User: How can a small helical binder cover a surface where greasy and aromatic side chains mingle with charged ones?

Advisor: It has to bury the nonpolar groups while leaving the polar ones partners or water. Here the surface belongs to a DUF664 domain-containing protein from Streptomycetaceae. The structures and binding effects that follow are plausible, but all are computed, not measured.

User: The target sequence is: MFDGQRTRRVLVGDERATLTSVLQWQRDTLMMTEFHVDDVDVAGSFKIWEDTCVRSRAVVDAAGSLDVTGSYDGQTYSLHYVLTHMIEEYARHNGHADLLREAIDGTTGE

The starting 73-residue minibinder is: MEKEFKELKELKNKFDNKALKEKKKDLSHKIPLVVGVYLAILNNYLFYPIFGVADPSEEIKIFKKIIKKLIKQ

The predicted pose of the binder on its target:
């Protein structure tokens, strides 16, 4: 997946369109960092991540609104929060990975 | 589950530090992979249990095995 093939971020839209497009852009950014290689663990790890993204999109698509909530271990979360938190985590880790790769071998990301 | 997630963060940090310290191109190429699997587990932790879907325990076990292998390289 190349830079020109990332899902476009929705700049003007409702909350669902805005949050899901930004999250998908972040997922696509991770894909653009190119998987060099031939290692068996690489293929399996990519499949785990890809399958998880597919399942997560299905959960969001099935939700009637972003106001829906789920509960875990006594804590209640809205789908708004989950989407926002995942965007935060992707951005943090994509940025950290960019800096590490630049420091190790001069690769620049984005 | 909180304890296991903390351990995953520590393993990811250990891999990142090893890659930076050794400055090997092979380890640099694995950084996006490690990020992807870590984020997949976090996603399962937030989306699936919160909305009544399956426990991510198997993915956590797989991640641990992968990271430990990469740290040993």

What is the expected binding outcome of H29P with F47Y?

Advisor: Probably unchanged binding, so neither is kept. In the binder's second helix, Pro29 loses histidine's packing on target His36. Tyr47 gives up much of phenylalanine's greasy patch but hydrogen-bonds to target His85, perhaps compensating.

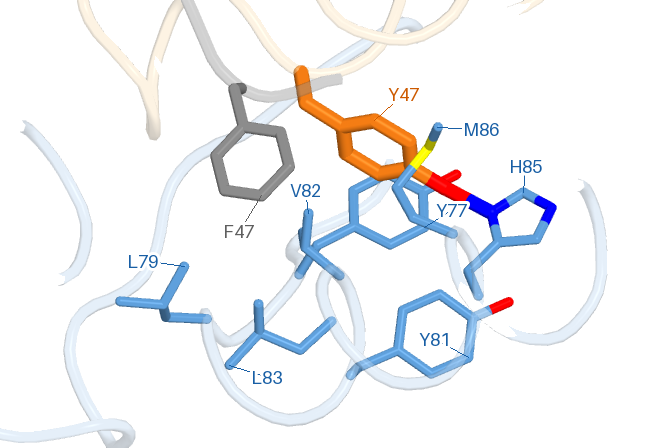
F47Y near target Val82, His85 and Met86, with the old side chain gray, the new orange and target residues blue. Only one of the repeated predictions is pictured each time, with dashes for its possible hydrogen bonds; the text goes by what most predictions agree on, which may be fewer bonds.

User: What is the net effect of P32I with L33F?

Advisor: A large predicted loss. Both second-helix positions lose target Phe35, though Ile32 reaches target Ala97. The extra bulk may unseat the helix, since contacts farther along also disappear.

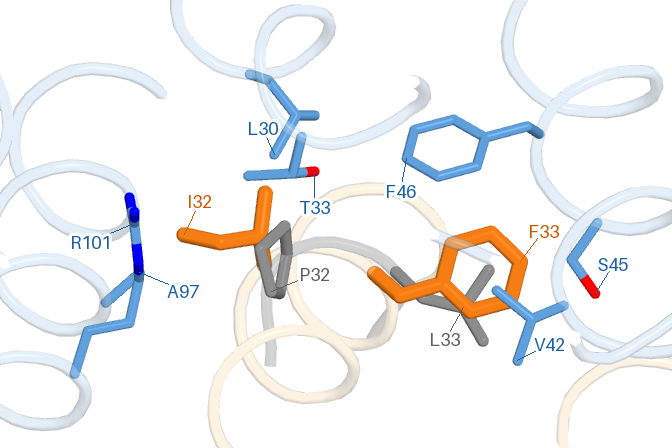
P32I and L33F near target Thr33, Val42, Ser45 and Arg101.

User: Would P32D with Y38H be expected to raise or lower binding?

Advisor: Lower it sharply, most likely, and no reliable bound arrangement emerges. The binder's Pro32 lies against target Thr33, Phe35 and Arg101, and its Tyr38 against target His93. Burying aspartate could be costly, but neither replacement is isolated.

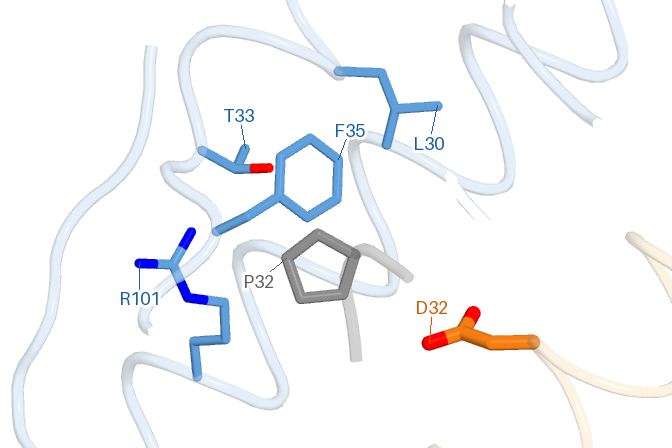
P32D, overlaid on the earlier pose, near target Thr33, Phe35 and Arg101.

User: What would you anticipate from F47P?

Advisor: A predicted decline. The binder's Phe47 covers target Ser56, Val60, Leu79, Val82 and Met86, whereas proline only grazes Ser56. Losing the ring probably hurts, and proline may also distort the helix.

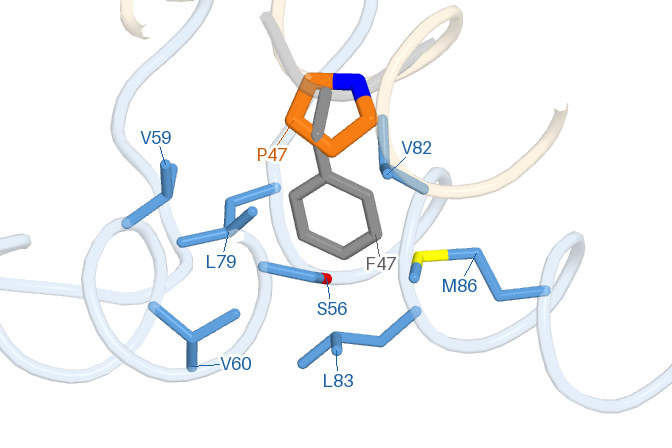
F47P near target Ser56, Val60, Leu79 and Val82.

User: What outcome is expected for S28D?

Advisor: Diminished binding is predicted. Early in the second helix, the binder's Ser28 hydrogen-bonds to target Asp105. Aspartate puts a like charge there instead, which suggests repulsion.

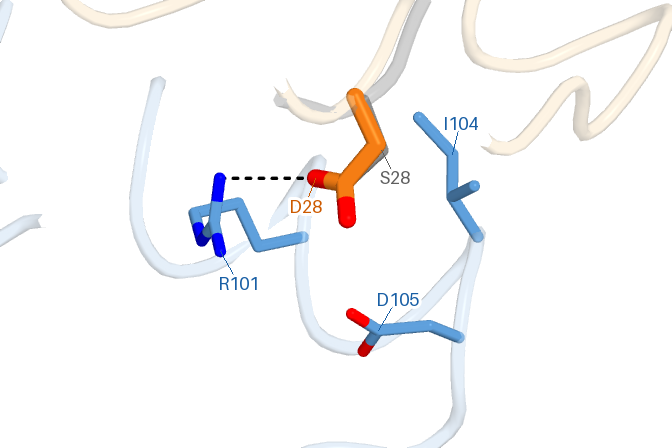
S28D near target Arg101, Ile104 and Asp105.

User: What is the net effect of I66L?

Advisor: A predicted gain, making this the running best. Both side chains merely brush target Ser45 from the binder's third helix, so the contacts offer no explanation. Leucine's greater helix preference might contribute.

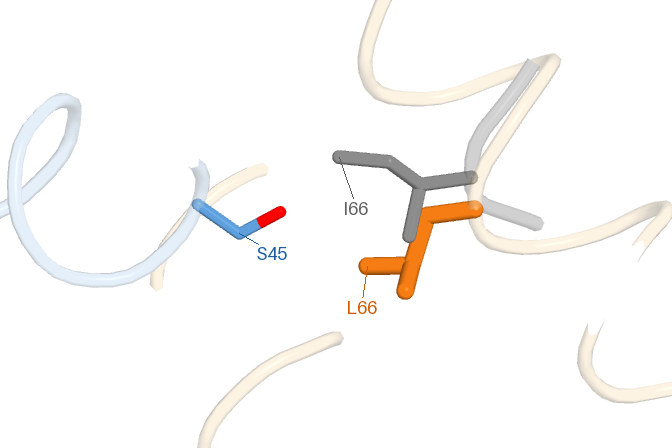
I66L near target Ser45.

User: Relative to the running best, would I62L be expected to raise or lower binding?

Advisor: Neither, most likely, so the binder keeps Ile62. Either isomer gives the third helix a nonpolar contact with target Ile48.

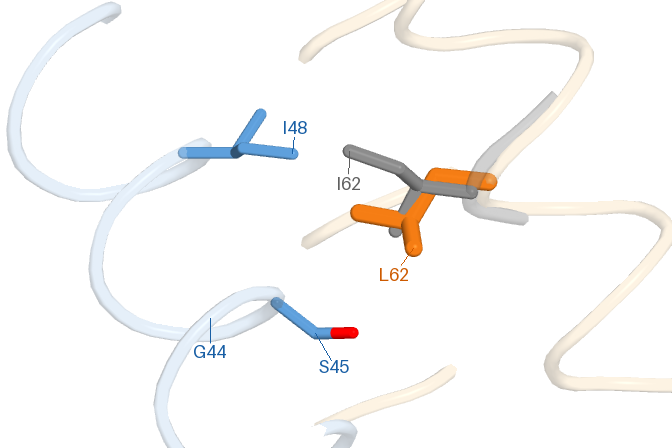
I62L near target Gly44, Ser45 and Ile48.

User: What would you anticipate from V35K with G36I?

Advisor: A steep predicted decline. In the second helix, Lys35 loses valine's contact with target Leu30, while Ile36 presses on target Leu30, Phe35 and Trp49, where glycine makes little contact. A buried charge, crowding or both could be responsible.

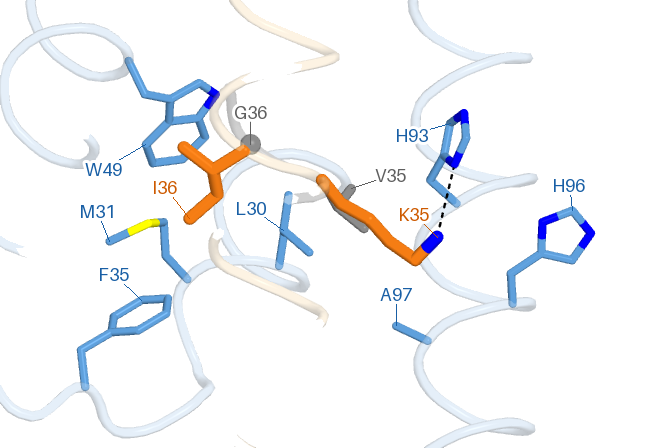
V35K and G36I near target Leu30, Trp49 and His93.

User: What is the expected outcome of K30N, N44S and V53T together?

Advisor: Binding is predicted to diminish. The binder's Lys30 pairs with target Asp38 and leans on target Val42, and short, neutral asparagine loses the salt bridge and most of that packing. The other positions have little contact either way, so Lys30 is the likeliest loss, though it is not isolated.

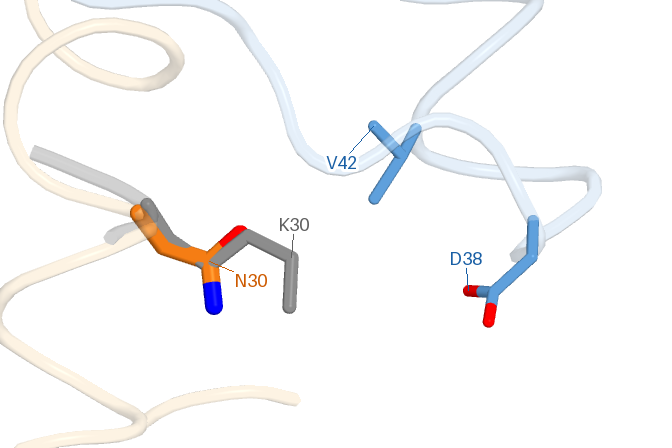
K30N near target Asp38 and Val42.

User: What is the net effect of L20W, G36F, L39W and N43F?

Advisor: A large predicted loss, with no trustworthy placement of the binder. The binder's Leu20 already meets target Leu100, its Leu39 meets target Tyr90, and its Asn43 hydrogen-bonds to target Ser56. The added rings plausibly overfill the interface.

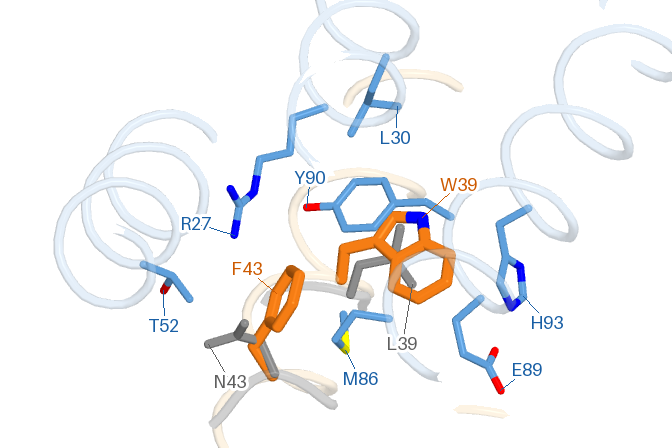
L39W and N43F, overlaid on the earlier pose, near target Thr52, Met86 and Tyr90.

User: Would I31V, A40P and I50L be predicted to raise or lower binding?

Advisor: Lower it greatly, most likely, and the docking becomes uncertain. The binder's original residues rest on target Leu100, Thr52 and Leu79 respectively. Pro40 is a natural suspect, since a mid-helix proline breaks backbone hydrogen bonding.

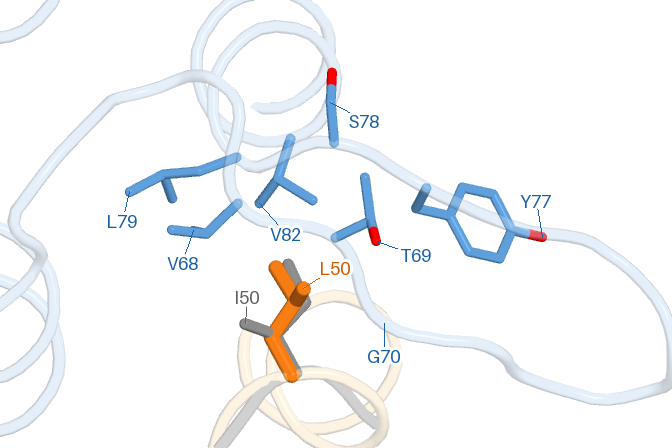
I50L near target Thr69, Gly70 and Leu79.

User: What would you anticipate from Y38Q with L66K?

Advisor: A steep predicted decline. The binder's Gln38 largely loses the ring's packing on target His93, and its Lys12 stops hydrogen-bonding to that histidine. Lys66 only skims target Ser45, as leucine does, so its share is unclear.

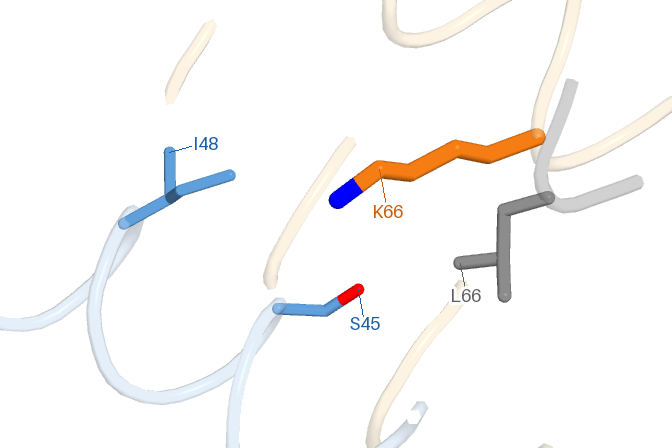
L66K near target Ser45 and Ile48.

User: What outcome is expected for P32L, L33I, N43M and L46T?

Advisor: Much weaker binding is predicted, with no dependable bound structure. In the second helix, methionine cannot reproduce Asn43's hydrogen bond to target Ser56, and threonine offers less nonpolar surface than Leu46 to target Val82 and Met86. This step cannot apportion the blame.

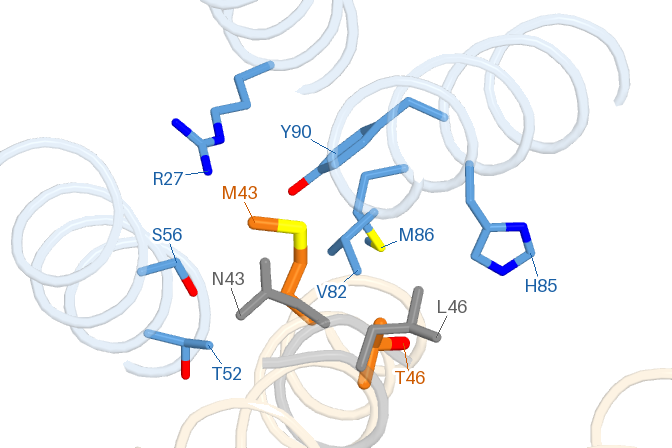
N43M and L46T near target Ser56, Val82 and Met86.

User: What is the net effect of L33I alone?

Advisor: No net effect is predicted, so the binder keeps Leu33. Isoleucine holds target Val42, Ser45 and Phe46 and adds Phe35. By itself, then, it does not explain the previous step.

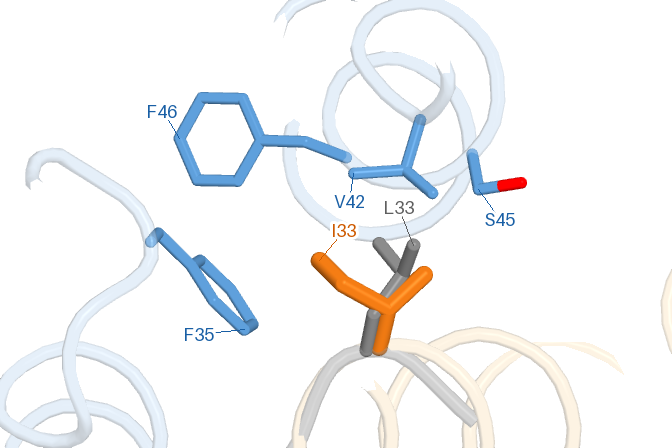
L33I near target Phe35, Val42, Ser45 and Phe46.

User: Would A40I, L46V and I62E be expected to raise or lower binding?

Advisor: Lower it sharply, most likely. The binder's Ile40 meets target Ile48 and Trp49 instead of Thr52, its shorter Val46 loses target His85, and its Glu62 abandons target Ile48. Crowding and lost packing may both contribute.

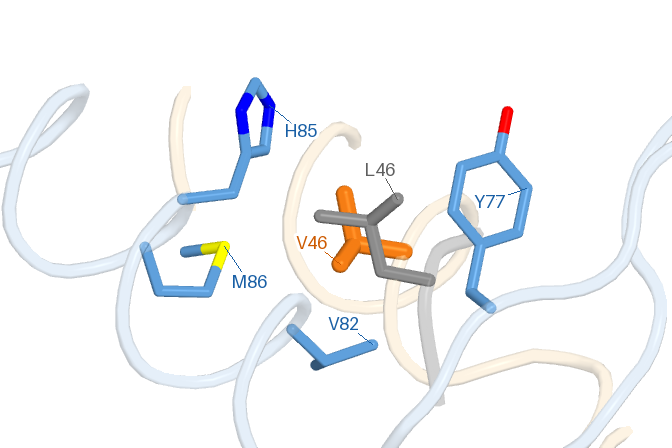
L46V near target Val82, His85 and Met86.

User: What would you anticipate from G36H with K69I?

Advisor: A large predicted decline. The binder's His36 pushes against target Leu30, Phe46 and Trp49, possibly wedging the surfaces apart. In the third helix, Ile69 forfeits lysine's salt bridges to target Asp39 and Asp41.

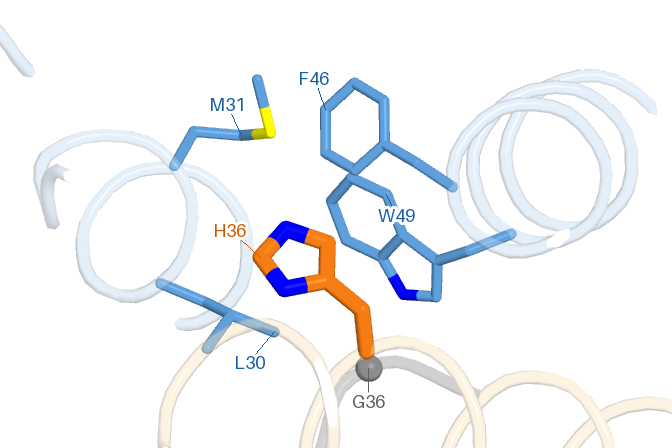
G36H near target Leu30, Phe46 and Trp49.

User: What is the expected outcome of E59Q with K69R?

Advisor: Improved binding is predicted, and both enter the running best. In the third helix, Gln59 stays on target Ile48 and adds a hydrogen bond to target Thr52. Arg69 keeps both salt bridges and also lies against target Asp41. Either could supply the benefit.

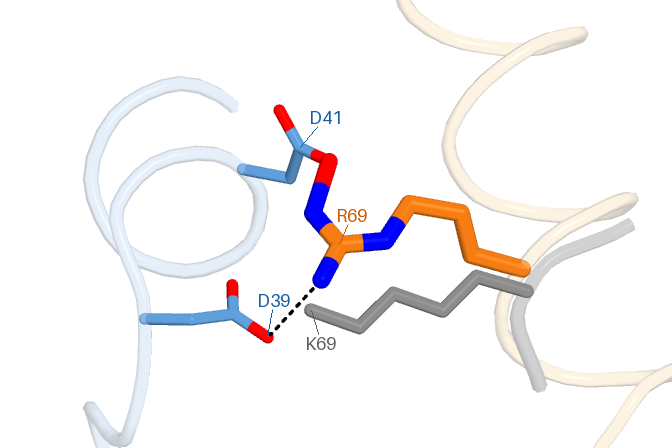
K69R near target Asp39 and Asp41.

User: What is the net effect of H29P, L42Y and P49Q?

Advisor: A predicted gain, and all are carried forward. The binder's Tyr42 keeps leucine's contacts with target Met86 and Glu89 and adds a hydrogen bond to His85. Its Gln49 shifts from target Gly70 and Tyr77 to Tyr72. Its Pro29 gives up target His36, while neighboring Ser28 gains hydrogen bonds to target Arg101. The credit cannot be divided.

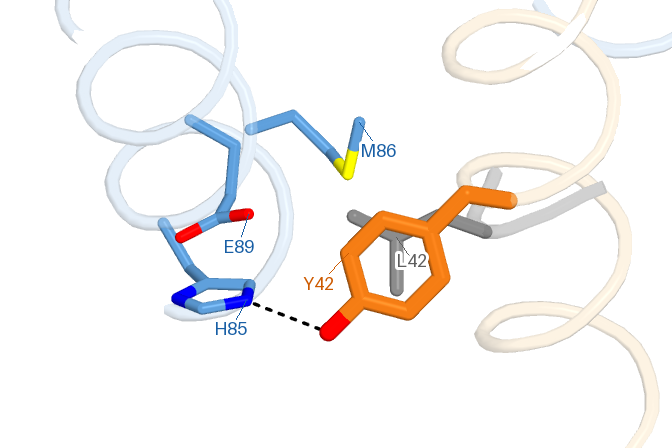
L42Y near target His85, Met86 and Glu89.

User: Would D16L, L20K, A54V and L66H be predicted to raise or lower binding?

Advisor: Raise it, most likely, so all are kept. The binder's His66 adds a hydrogen bond to target Asp41, and its loop residue Val54 packs against target Arg55 and Val59. In the first helix, Lys20 still rests on target Leu100, while Leu16 has less contact there than aspartate. The new bond and loop packing are plausible contributors.

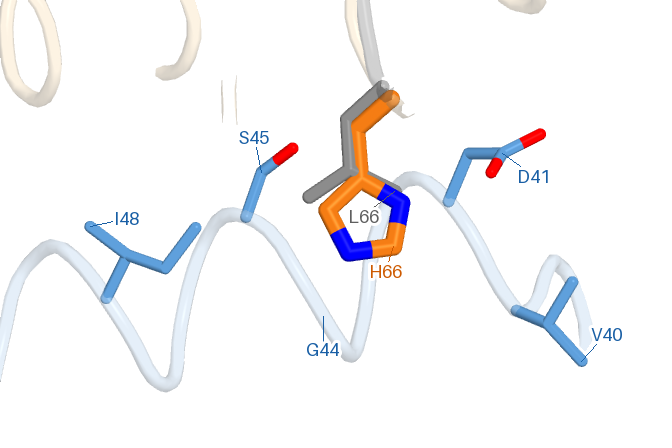
L66H near target Asp41 and Gly44.

User: Which design is best overall?

Advisor: That one, with a confidently modelled interface and far better predicted binding than the start: MEKEFKELKELKNKFLNKAKKEKKKDLSPKIPLVVGVYLAIYNNYLFYQIFGVVDPSEQIKIFKKHIKRLIKQ

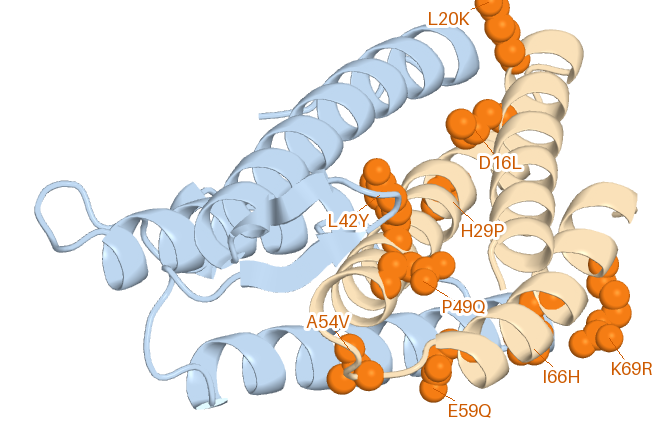
The final complex, with the target pale blue, the binder pale orange and side chains that differ from the start as orange spheres.

User: What does this target want from a binder?

Advisor: The predictions favor a closely fitting second helix. It carries aliphatic side chains at binder positions 31, 33, 35, 39, 46 and 50, and a ring at 47 facing target Val60, Leu79 and Val82. They also favor keeping the binder's Pro32, Tyr38 and Asn43 and its small Gly36 and Ala40, though these are only changed in combinations.

Around that core, the best design matches polar groups: binder Ser28 with target Arg101 and Asp105, binder Lys30 with target Asp39, binder Tyr42 with target His85, and binder His66 and Arg69 with target Asp41. Leucine and isoleucine look interchangeable at binder positions 33 and 62.

The predictions disfavor an acid at binder position 28 and proline at 47. Less certainly, they argue against bulk at 36 or 40, buried charges, and removing the positive charge at 30 or 69.